Designing a minibinder against MobB

The target, mobilization protein MobB from Burkholderiaceae or possibly one domain of it, has this sequence: MLKNRAAIKSVAIYLRMTAKDKAAIEERAKERKMTVTEYLTRTGLARLTRQRADVDAIHQLRLCVEELKGIHRALQLLPTEAPMIDPATLEQTMQEICAAIQRIWRKGERG

The starting binder has 87 residues: GKSREERRREVRRRLERLLARLQELIRRYFPDASPEERREVEAALREAARAGEDGRPVRPPPDLTPFAVLAFLRFMVEVAMRELSAA

Computed backbone of the complex, before any changes:
């Protein structure tokens, strides 16, 4: 019975990093039941595909934020005696989330 | 115009739809959050819940991953659902 051969690895990349970063990468790979090489290869190659999925996901996130802003405004028109979060604070938090989404978008465009 | 109760029902439906959409986005697009990232987000959500209860500003970290943004959006929807139920 023939065993399935692993893909032949014909080249290498040499990485230098801090011990802390190496340990963190090893732990992330172990959690996913991957070798470090498999983990780094998947995450590196998926960056471009992940960027397209991230772009779609970021677009969907922006739609969700706009809907939440609309819902928040509608809630302010409904009498509430004891709101759990101050309306001004909630609005500021939504603006900070929007800014974070835009930062993720810009990083994705450069990466 | 619309009655108060009609407006409440509409807001509830919008929140439920939004919550379901956020859960789908988390499942579909962000299955790879590391335990470290999940722990950090969970700690930030606990602090956000505490701040909300105390009337303090609720703030996400300045450099969020998409997973963290989704988690904070889900938290905000859950707060809105509780506020709607209390009103």
């Amino acid at each position: 019975m023939l065993k399935n051969r692993a893909a032949i690895k014909s080249v290498a990349i040499y990485l230098r990093m801090t011990a802390k970063d190496k340990a963190a990468i090893e732990e992330r790979a172990k959690e996913r039941k991957m070798t470090v090489t498999e983990y780094l290869t998947r995450t590196g190659l998926a960056r471009l595909t992940r960027q397209r999925a991230d772009v779609d996901a970021i677009h969907q996130l922006r739609l969700c934020v706009e809907e939440l802003k609309g819902i928040h405004r509608a809630l302010q028109l409904l009498p509430t005696e004891a709101p759990m979060i101050d309306p001004a604070t909630l609005e500021q938090t939504m603006q900070e989330i929007c800014a974070a989404i835009q930062r993720i978008w810009r990083k994705g465009e450069r990466g | 115009g619309k009655s108060r109760e009609e407006r409440r029902r509409e807001v509830r439906r919008r929140l439920e739809r939004l919550l379901a959409r956020l859960q789908e986005l988390i499942r579909r697009y962000f299955p790879d959050a590391s335990p470290e990232e999940r722990r950090e987000v969970e700690a930030a959500l606990r602090e956000a819940a505490r701040a909300g209860e105390d009337g303090r500003p609720v703030r996400p970290p300045p450099d969020l991953t998409p997973f963290a943004v989704l988690a904070f959006l889900r938290f905000m929807v859950e707060v809105a659902m509780r506020e709607l139920s209390a009103a």

The site is a largely hydrophobic face formed by the target's helices and the loop from Leu78 to Ile85, with its Asp54, Glu67, Glu96 and Lys107 adding charge. The binder covers it with helix 1, helix 3 and the loop leading into helix 3. All structures and binding effects here are computational predictions, with no experiments behind them. Each mutant is built on the baseline, the best design so far, and compared with it. Residues belong to the binder unless assigned to the target.

The first mutant has phenylalanine in place of Val58, a loop residue touching target Ile85 and Thr93, and leucine in place of Val69, which meets target Leu61 and Ile101 from helix 3. It ranks worse and is set aside. The complex cannot be modelled reliably, so there are no contacts to explain why.

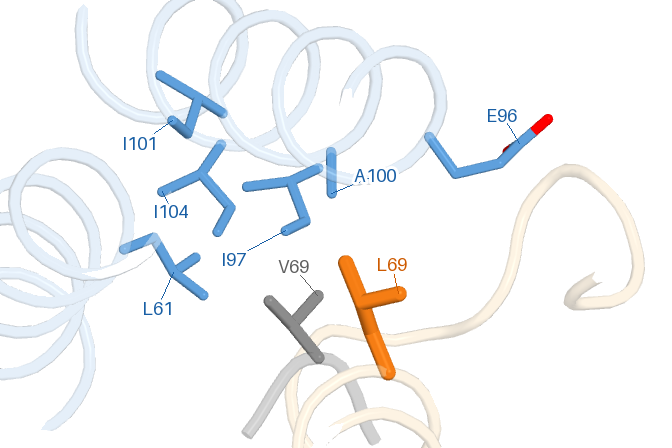
Leucine (orange) in place of Val69 (gray), with target residues including Leu61 and Ile101 in blue. Only one of the repeated predictions is pictured each time, with dashes for its possible hydrogen bonds; the text goes by what most predictions agree on, which may be fewer bonds.

Next come valine in place of Pro60, glutamate in place of Pro62 and asparagine in place of Glu83. The old residues contact target Glu96, Arg103 and Pro83, respectively. Computed binding goes up, making this the baseline. The loop positions keep their partners, while Asn83 adds hydrogen bonds to the backbone of target Met84 and Ile85. A neutral amide suits exposed backbone and may outweigh Arg59's lost salt bridge to target Glu96, though no mutation is tested alone.

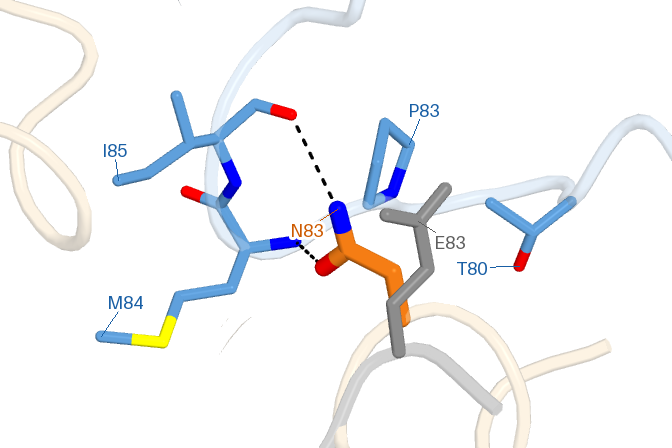
Asparagine in place of Glu83, near target Pro83, Met84 and Ile85.

On helix 1, Leu15 touches target Ile71, and Tyr29 hydrogen-bonds to target Asp56; on helix 2, Glu53 grazes target Met84. With phenylalanine, leucine and lysine in their respective places, the mutant ranks worse and is dropped. Phe15 reaches target Leu75, but Leu29 keeps only target Ala57 and Lys53 finds no lasting partner. Losing the tyrosine's hydrogen bond may be part of the cost.

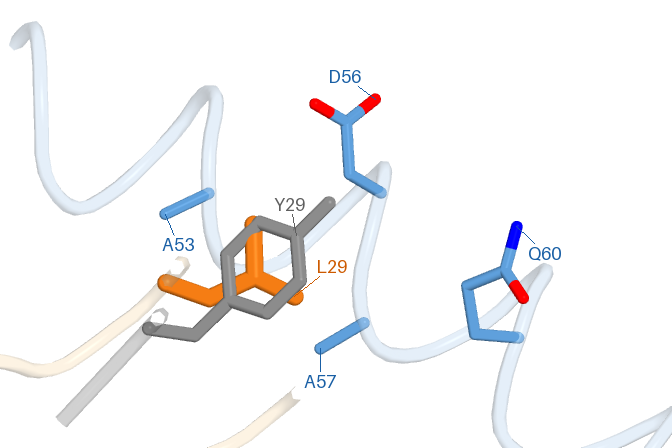
Leucine in place of Tyr29, near target Asp56 and Ala57.

Now take isoleucine in place of Val58, which rests on target Thr89, and arginine in place of Ala86, which skims target Thr80 and Ala82. The pair is expected to enhance affinity and joins the baseline. Ile58 spans target Ile85, Thr89 and Thr93, while Arg86 lies against target Met84 and hydrogen-bonds to the backbone of target Ala82. Both longer side chains plausibly bridge gaps that the shorter ones leave open.

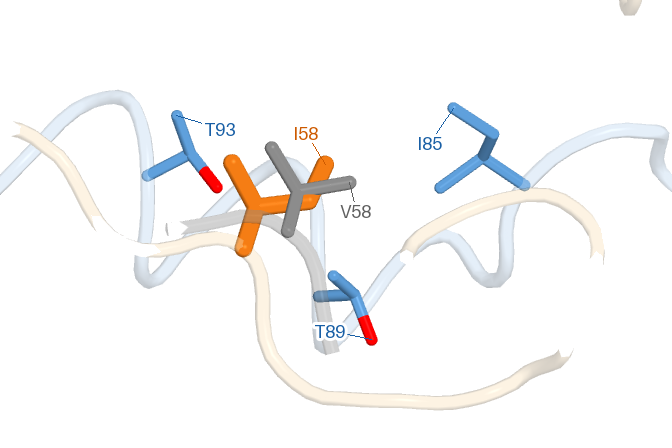
Isoleucine in place of Val58, near target Ile85, Thr89 and Thr93.

Another mutant has histidine in place of Leu15, beside target Ile71; phenylalanine in place of Met76, among target Leu68, Leu90 and Thr93; and valine in place of Arg82, against target Met84. Computed binding goes down sharply, so the baseline stands. The old contacts survive, His15 adds target Leu75, and Phe76 adds target Met94 and Ile97. Contacts alone do not explain the loss, though burying a polar histidine or a rigid ring could be costly.

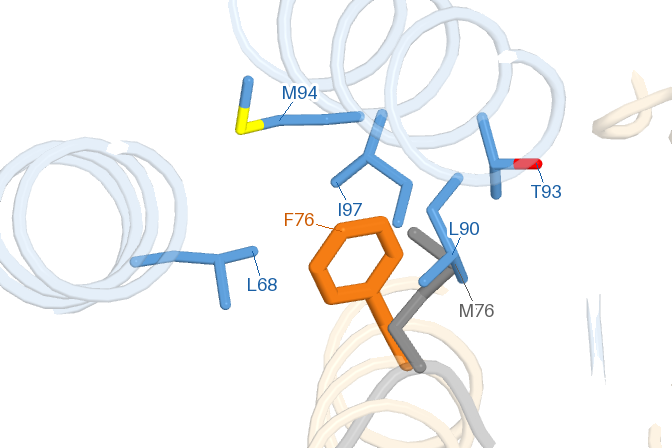
Phenylalanine in place of Met76, near target Leu68, Leu90 and Met94.

In helix 3, leucine goes in place of Phe72 and methionine in place of Leu73. Both old residues touch target Ile97, and Leu73 also meets target Val65. This mutant ranks far worse and is discarded. Met73 keeps its partners and adds target Cys64, but Leu72 hardly reaches target Ile97, and Asp63 loses its salt bridge to target Lys107. Thinner hydrophobic cover may contribute.

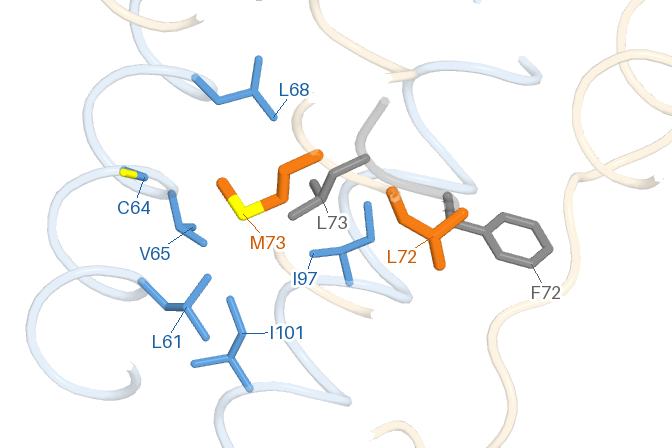
Leucine in place of Phe72 and methionine in place of Leu73, near target Val65 and Ile97.

Isoleucine in place of Leu73, again at target Val65 and Ile97, is paired with lysine in place of Asn83, which bonds to the target loop's backbone. The mutations are expected to reduce affinity greatly, and neither is kept. Ile73 loses target Val65, and Lys83 touches target Pro83 without the hydrogen bonds. Isoleucine's earlier branching and the missing amide could both matter.

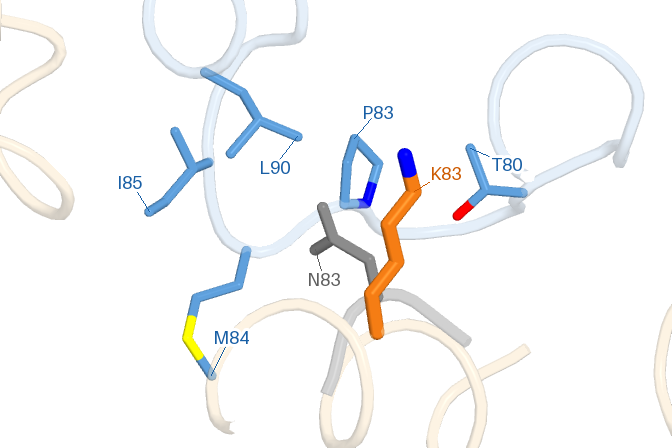
Lysine in place of Asn83, near target Pro83, Met84 and Ile85.

Arg14 forms a salt bridge with target Glu67 and leans on target Ile71, while Val79 sits against target Ile85 and Leu90. With methionine in place of Arg14 and leucine in place of Val79, computed binding goes down steeply, leaving the baseline as it is. Met14 retains only the nonpolar contact, and Leu79 loses target Leu90. Either loss may be responsible, even though Arg21 takes over the salt bridge.

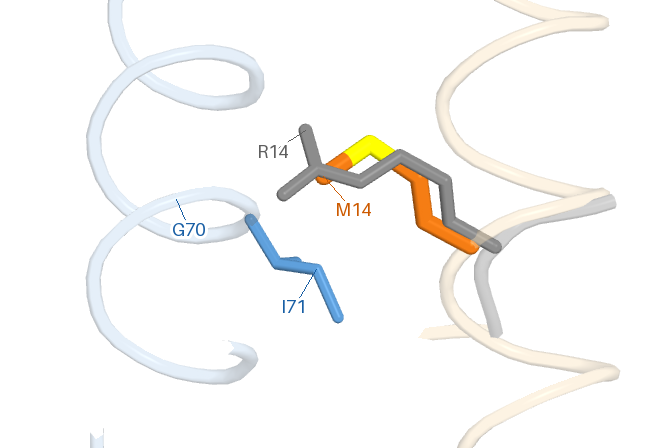
Methionine in place of Arg14, near target Gly70 and Ile71, with the old binder overlaid on the new pose.

Consider histidine in place of Arg4, tyrosine in place of Arg21 and tryptophan in place of Phe75. Arg4 hydrogen-bonds to the backbone of target Pro79, Arg21 bonds to target Gln60, and Phe75 brushes target Ile85. The ranking is about level, and the baseline stays. His4 trades its bond for simple contact, Tyr21 keeps its bond and adds target Cys64, and Trp75 settles on target Ile85. Small gains and losses may cancel.

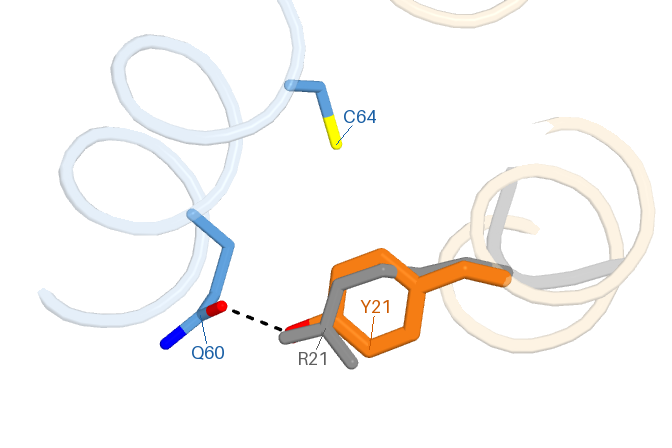
Tyrosine in place of Arg21, near target Gln60 and Cys64.

The next mutant has isoleucine in place of Val11, which touches target Leu75; valine in place of Leu45, which has no regular target partner; and leucine in place of Pro66, which touches target Ile104. It ranks better and becomes the baseline. Ile11 adds target Ala74 and Leu78, and Leu66 adds target Asp54 and Ile58. Broader packing at both sites is the likely benefit, despite loss of the Asp63 salt bridge.

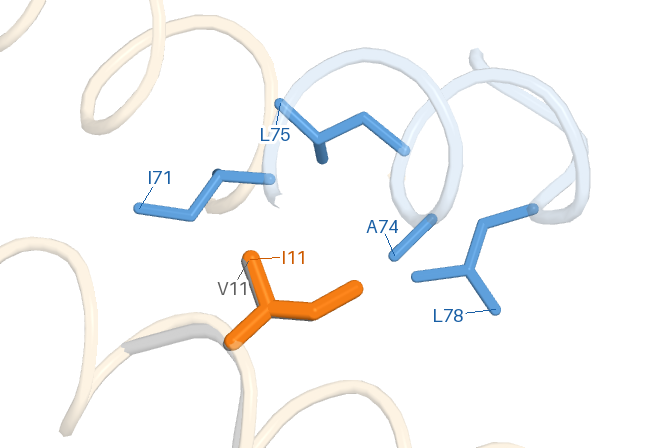
Isoleucine in place of Val11, near target Ala74, Leu75 and Leu78.

Isoleucine in place of Leu15, at target Ile71, comes with alanine in place of Gly52, faintly touching target Met84 and Ile85, and arginine in place of Glu53, now against target Met84. Computed binding goes down, and none carries forward. Ile15 keeps its partner and Ala52 meets target Ile85, but Arg53 disengages and Asn83 loses its bond to target Ile85. The helix 2 mutations may disturb the fit around the target loop.

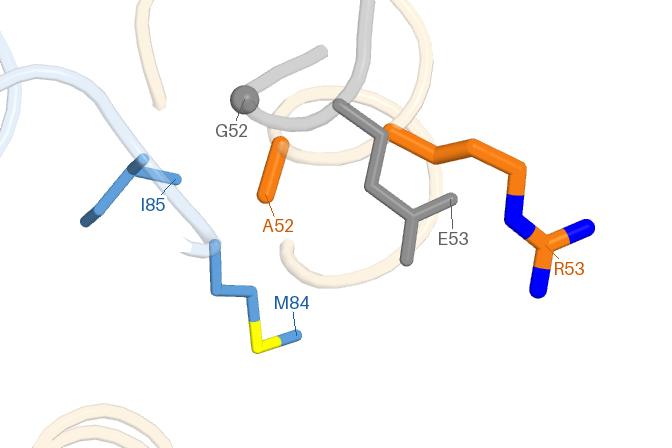
Alanine in place of Gly52 and arginine in place of Glu53, near target Met84 and Ile85.

Both Glu53 and Arg82 lie against target Met84. Aspartate in place of the first and tryptophan in place of the second are expected to reduce affinity, so the baseline holds. Trp82 maintains the contact, but the shorter Asp53 scarcely does, and Arg86 comes off target Pro83 and Met84. Looser packing around that methionine is a plausible cause.

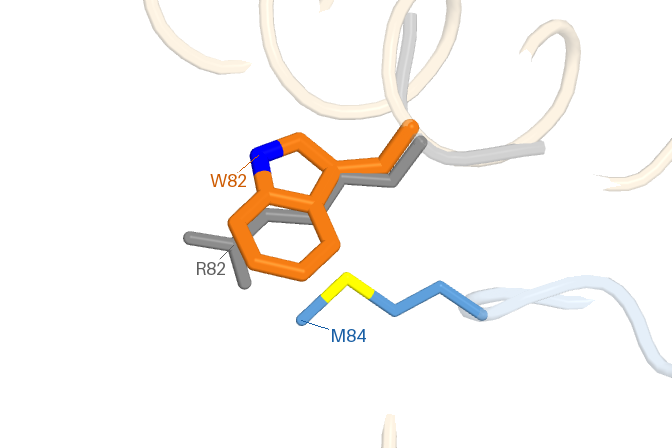
Tryptophan in place of Arg82, near target Met84.

Then comes isoleucine in place of Leu25, which touches target Gln60, with asparagine in place of Leu70, which touches target Leu61. Computed binding goes up, and both enter the baseline. Asn70 largely withdraws from target Leu61, while Ile25 and Leu66 now reach it. Repacking around this leucine may help, but the contacts show no clear benefit from asparagine itself.

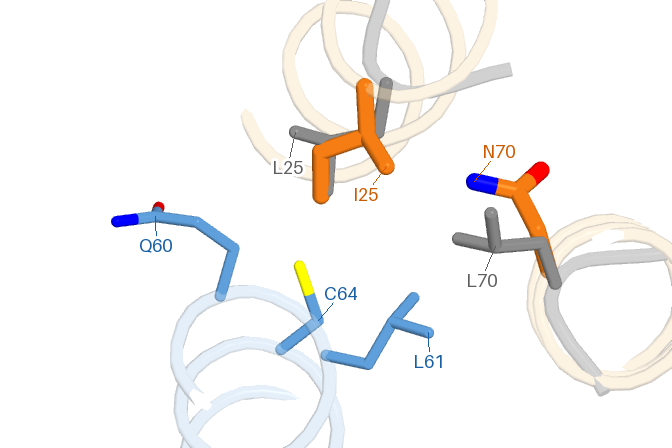
Isoleucine in place of Leu25 and asparagine in place of Leu70, near target Gln60 and Leu61.

Val77 only grazes target Leu68, whereas Val79 nestles among target Met84, Ile85 and Leu90. A mutant with alanine in place of Val77 and leucine in place of Val79 ranks worse and is dropped. Ala77 remains marginal, and Leu79 keeps only target Ile85, suggesting that the larger side chain fits this niche less well.

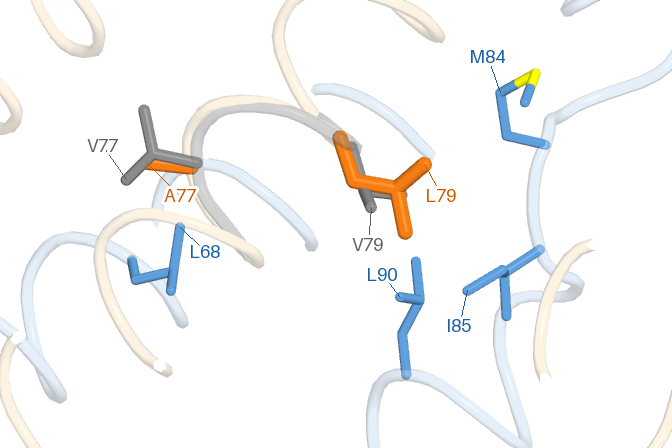
Alanine in place of Val77 and leucine in place of Val79, near target Leu68, Ile85 and Leu90.

Leucine in place of Val79, in that same niche, is also combined with leucine in place of Arg7, which lies on target Leu78. Computed binding goes down, and the baseline is unchanged. Leu7 adds target Leu77, while Leu79 holds target Ile85 and Leu90 but loses target Met84, as does Glu53. Leu79 has now lost ground with different companions, which points to a preference for valine without proving it.

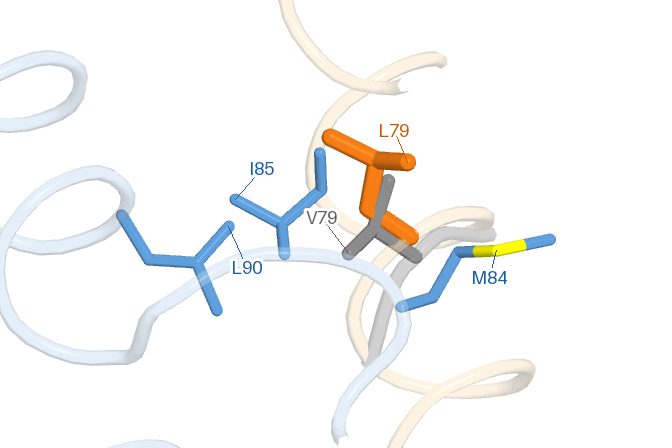
Leucine in place of Val79, near target Met84, Ile85 and Leu90.

Glutamate in place of Asp54, which has no stable target contact, accompanies leucine in place of Met76, which touches target Leu68, Leu90, Thr93 and Met94. Predicted affinity hardly moves, and neither is adopted. Glu54 stays unengaged, and Leu76 exchanges target Leu90 for target Ile97. This pocket seems to accept another aliphatic side chain of similar size.

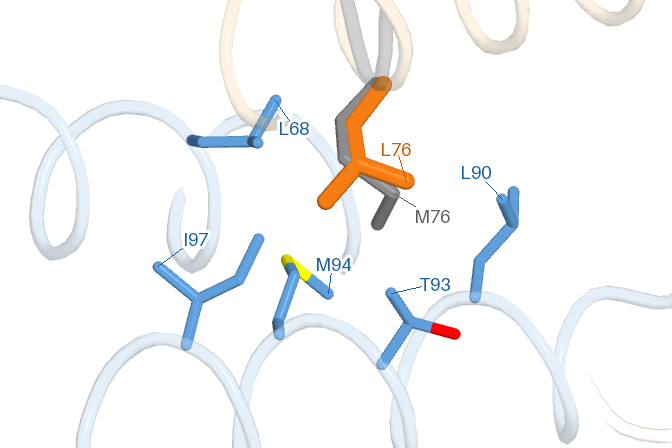
Leucine in place of Met76, near target Leu68, Met94 and Ile97.

Leucine in place of Arg7, at target Leu78, returns alongside aspartate in place of Ile26, which lacks a consistent target partner. The mutant ranks about the same and is not kept. Leu7 again adds target Leu77, Asp26 makes no lasting contact, and Ile11 loses target Leu78. The packing may simply be redistributed.

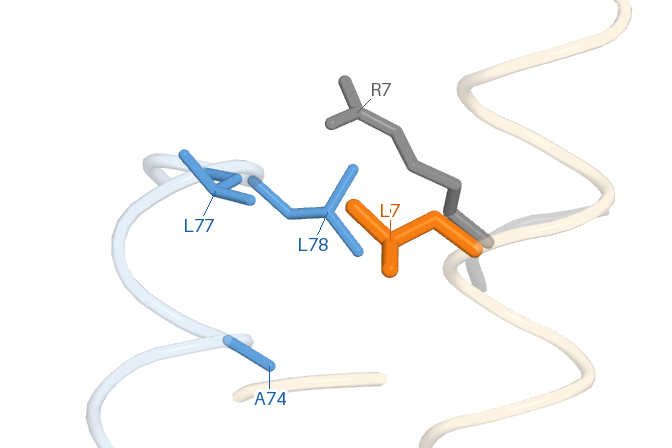
Leucine in place of Arg7, near target Leu77 and Leu78.

Ile25 touches target Gln60 and Leu61, and Leu66 touches target Asp54, Ile58, Leu61 and Ile104. With aspartate in place of Ile25 and lysine in place of Leu66, computed binding is roughly unchanged, and the baseline remains. Asp25 nearly leaves the interface, while Lys66 preserves the packing, adds target Ala57 and forms a salt bridge with target Asp54. One effect may offset the other.

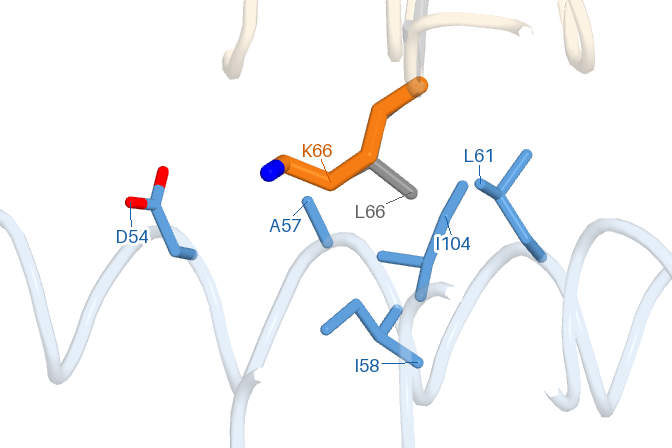
Lysine in place of Leu66, near target Asp54, Ile58 and Ile104.

Tyrosine in place of Leu66, on that same patch, is joined by leucine in place of Arg14, which pairs with target Glu67, and tyrosine in place of Arg86, which holds target Ala82 and Met84. The set is expected to reduce affinity and is rejected. Tyr66 trades target Leu61 for target Ala57, Leu14 cannot form the salt bridge, and Tyr86 merely skims the target loop. Losing the arginines' polar bonds probably contributes.

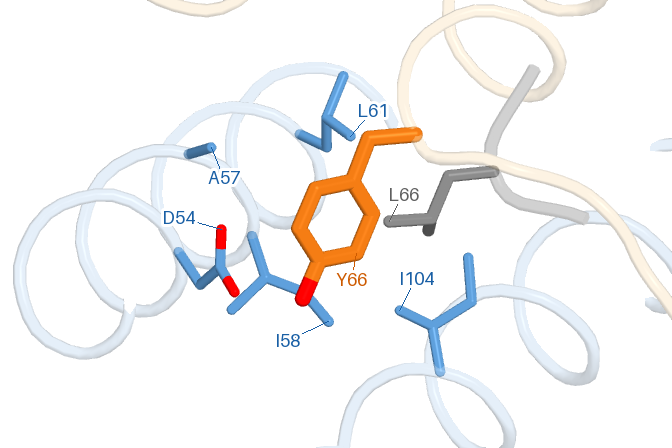
Tyrosine in place of Leu66, near target Asp54, Ala57 and Leu61.

The best design overall carries Ile11, Ile25, Ile58, Val60, Glu62, Leu66, Asn70, Asn83 and Arg86. It ranks far better than the start, and its interface is predicted with confidence. Its sequence is: GKSREERRREIRRRLERLLARLQEIIRRYFPDASPEERREVEAAVREAARAGEDGRPIRVPEDLTLFAVNAFLRFMVEVAMRNLSRA

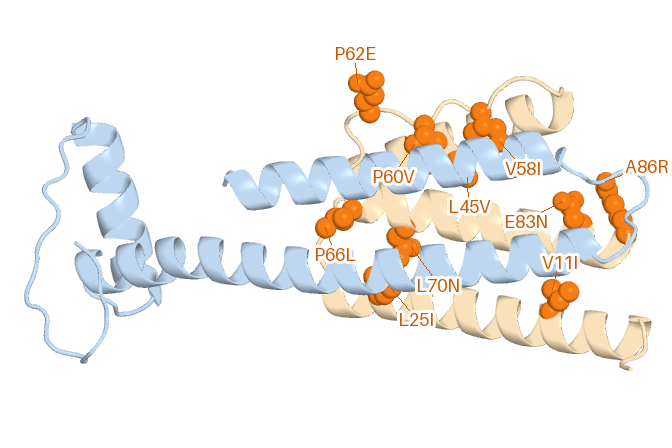
The final complex, with the target pale blue, the binder pale orange and side chains that differ from the start as orange spheres.

Against the target's helices, the predictions favor closely fitted hydrophobic side chains: isoleucine at binder positions 11, 25 and 58, leucine at 15, 66 and 73, phenylalanine at 72, and methionine or leucine at 76. Lysine may also serve at 66, where it can both pack and pair with target Asp54. At the target's loop, they favor a compact valine at 79, Glu53 and Arg82 against target Met84, and side chains that hydrogen-bond to backbone, namely asparagine at 83 and arginine at 86. Arginine is also preferred at 14, opposite target Glu67.

The predictions disfavor replacing those bonding residues or Leu15, Tyr29 and Glu53, reshaping the pair at 72 and 73, and putting leucine at 79 or phenylalanine at 76. Because the mutations come in groups, each preference is an inference, but together they suggest that this target rewards a matching shape and well-placed polar bonds more than added bulk.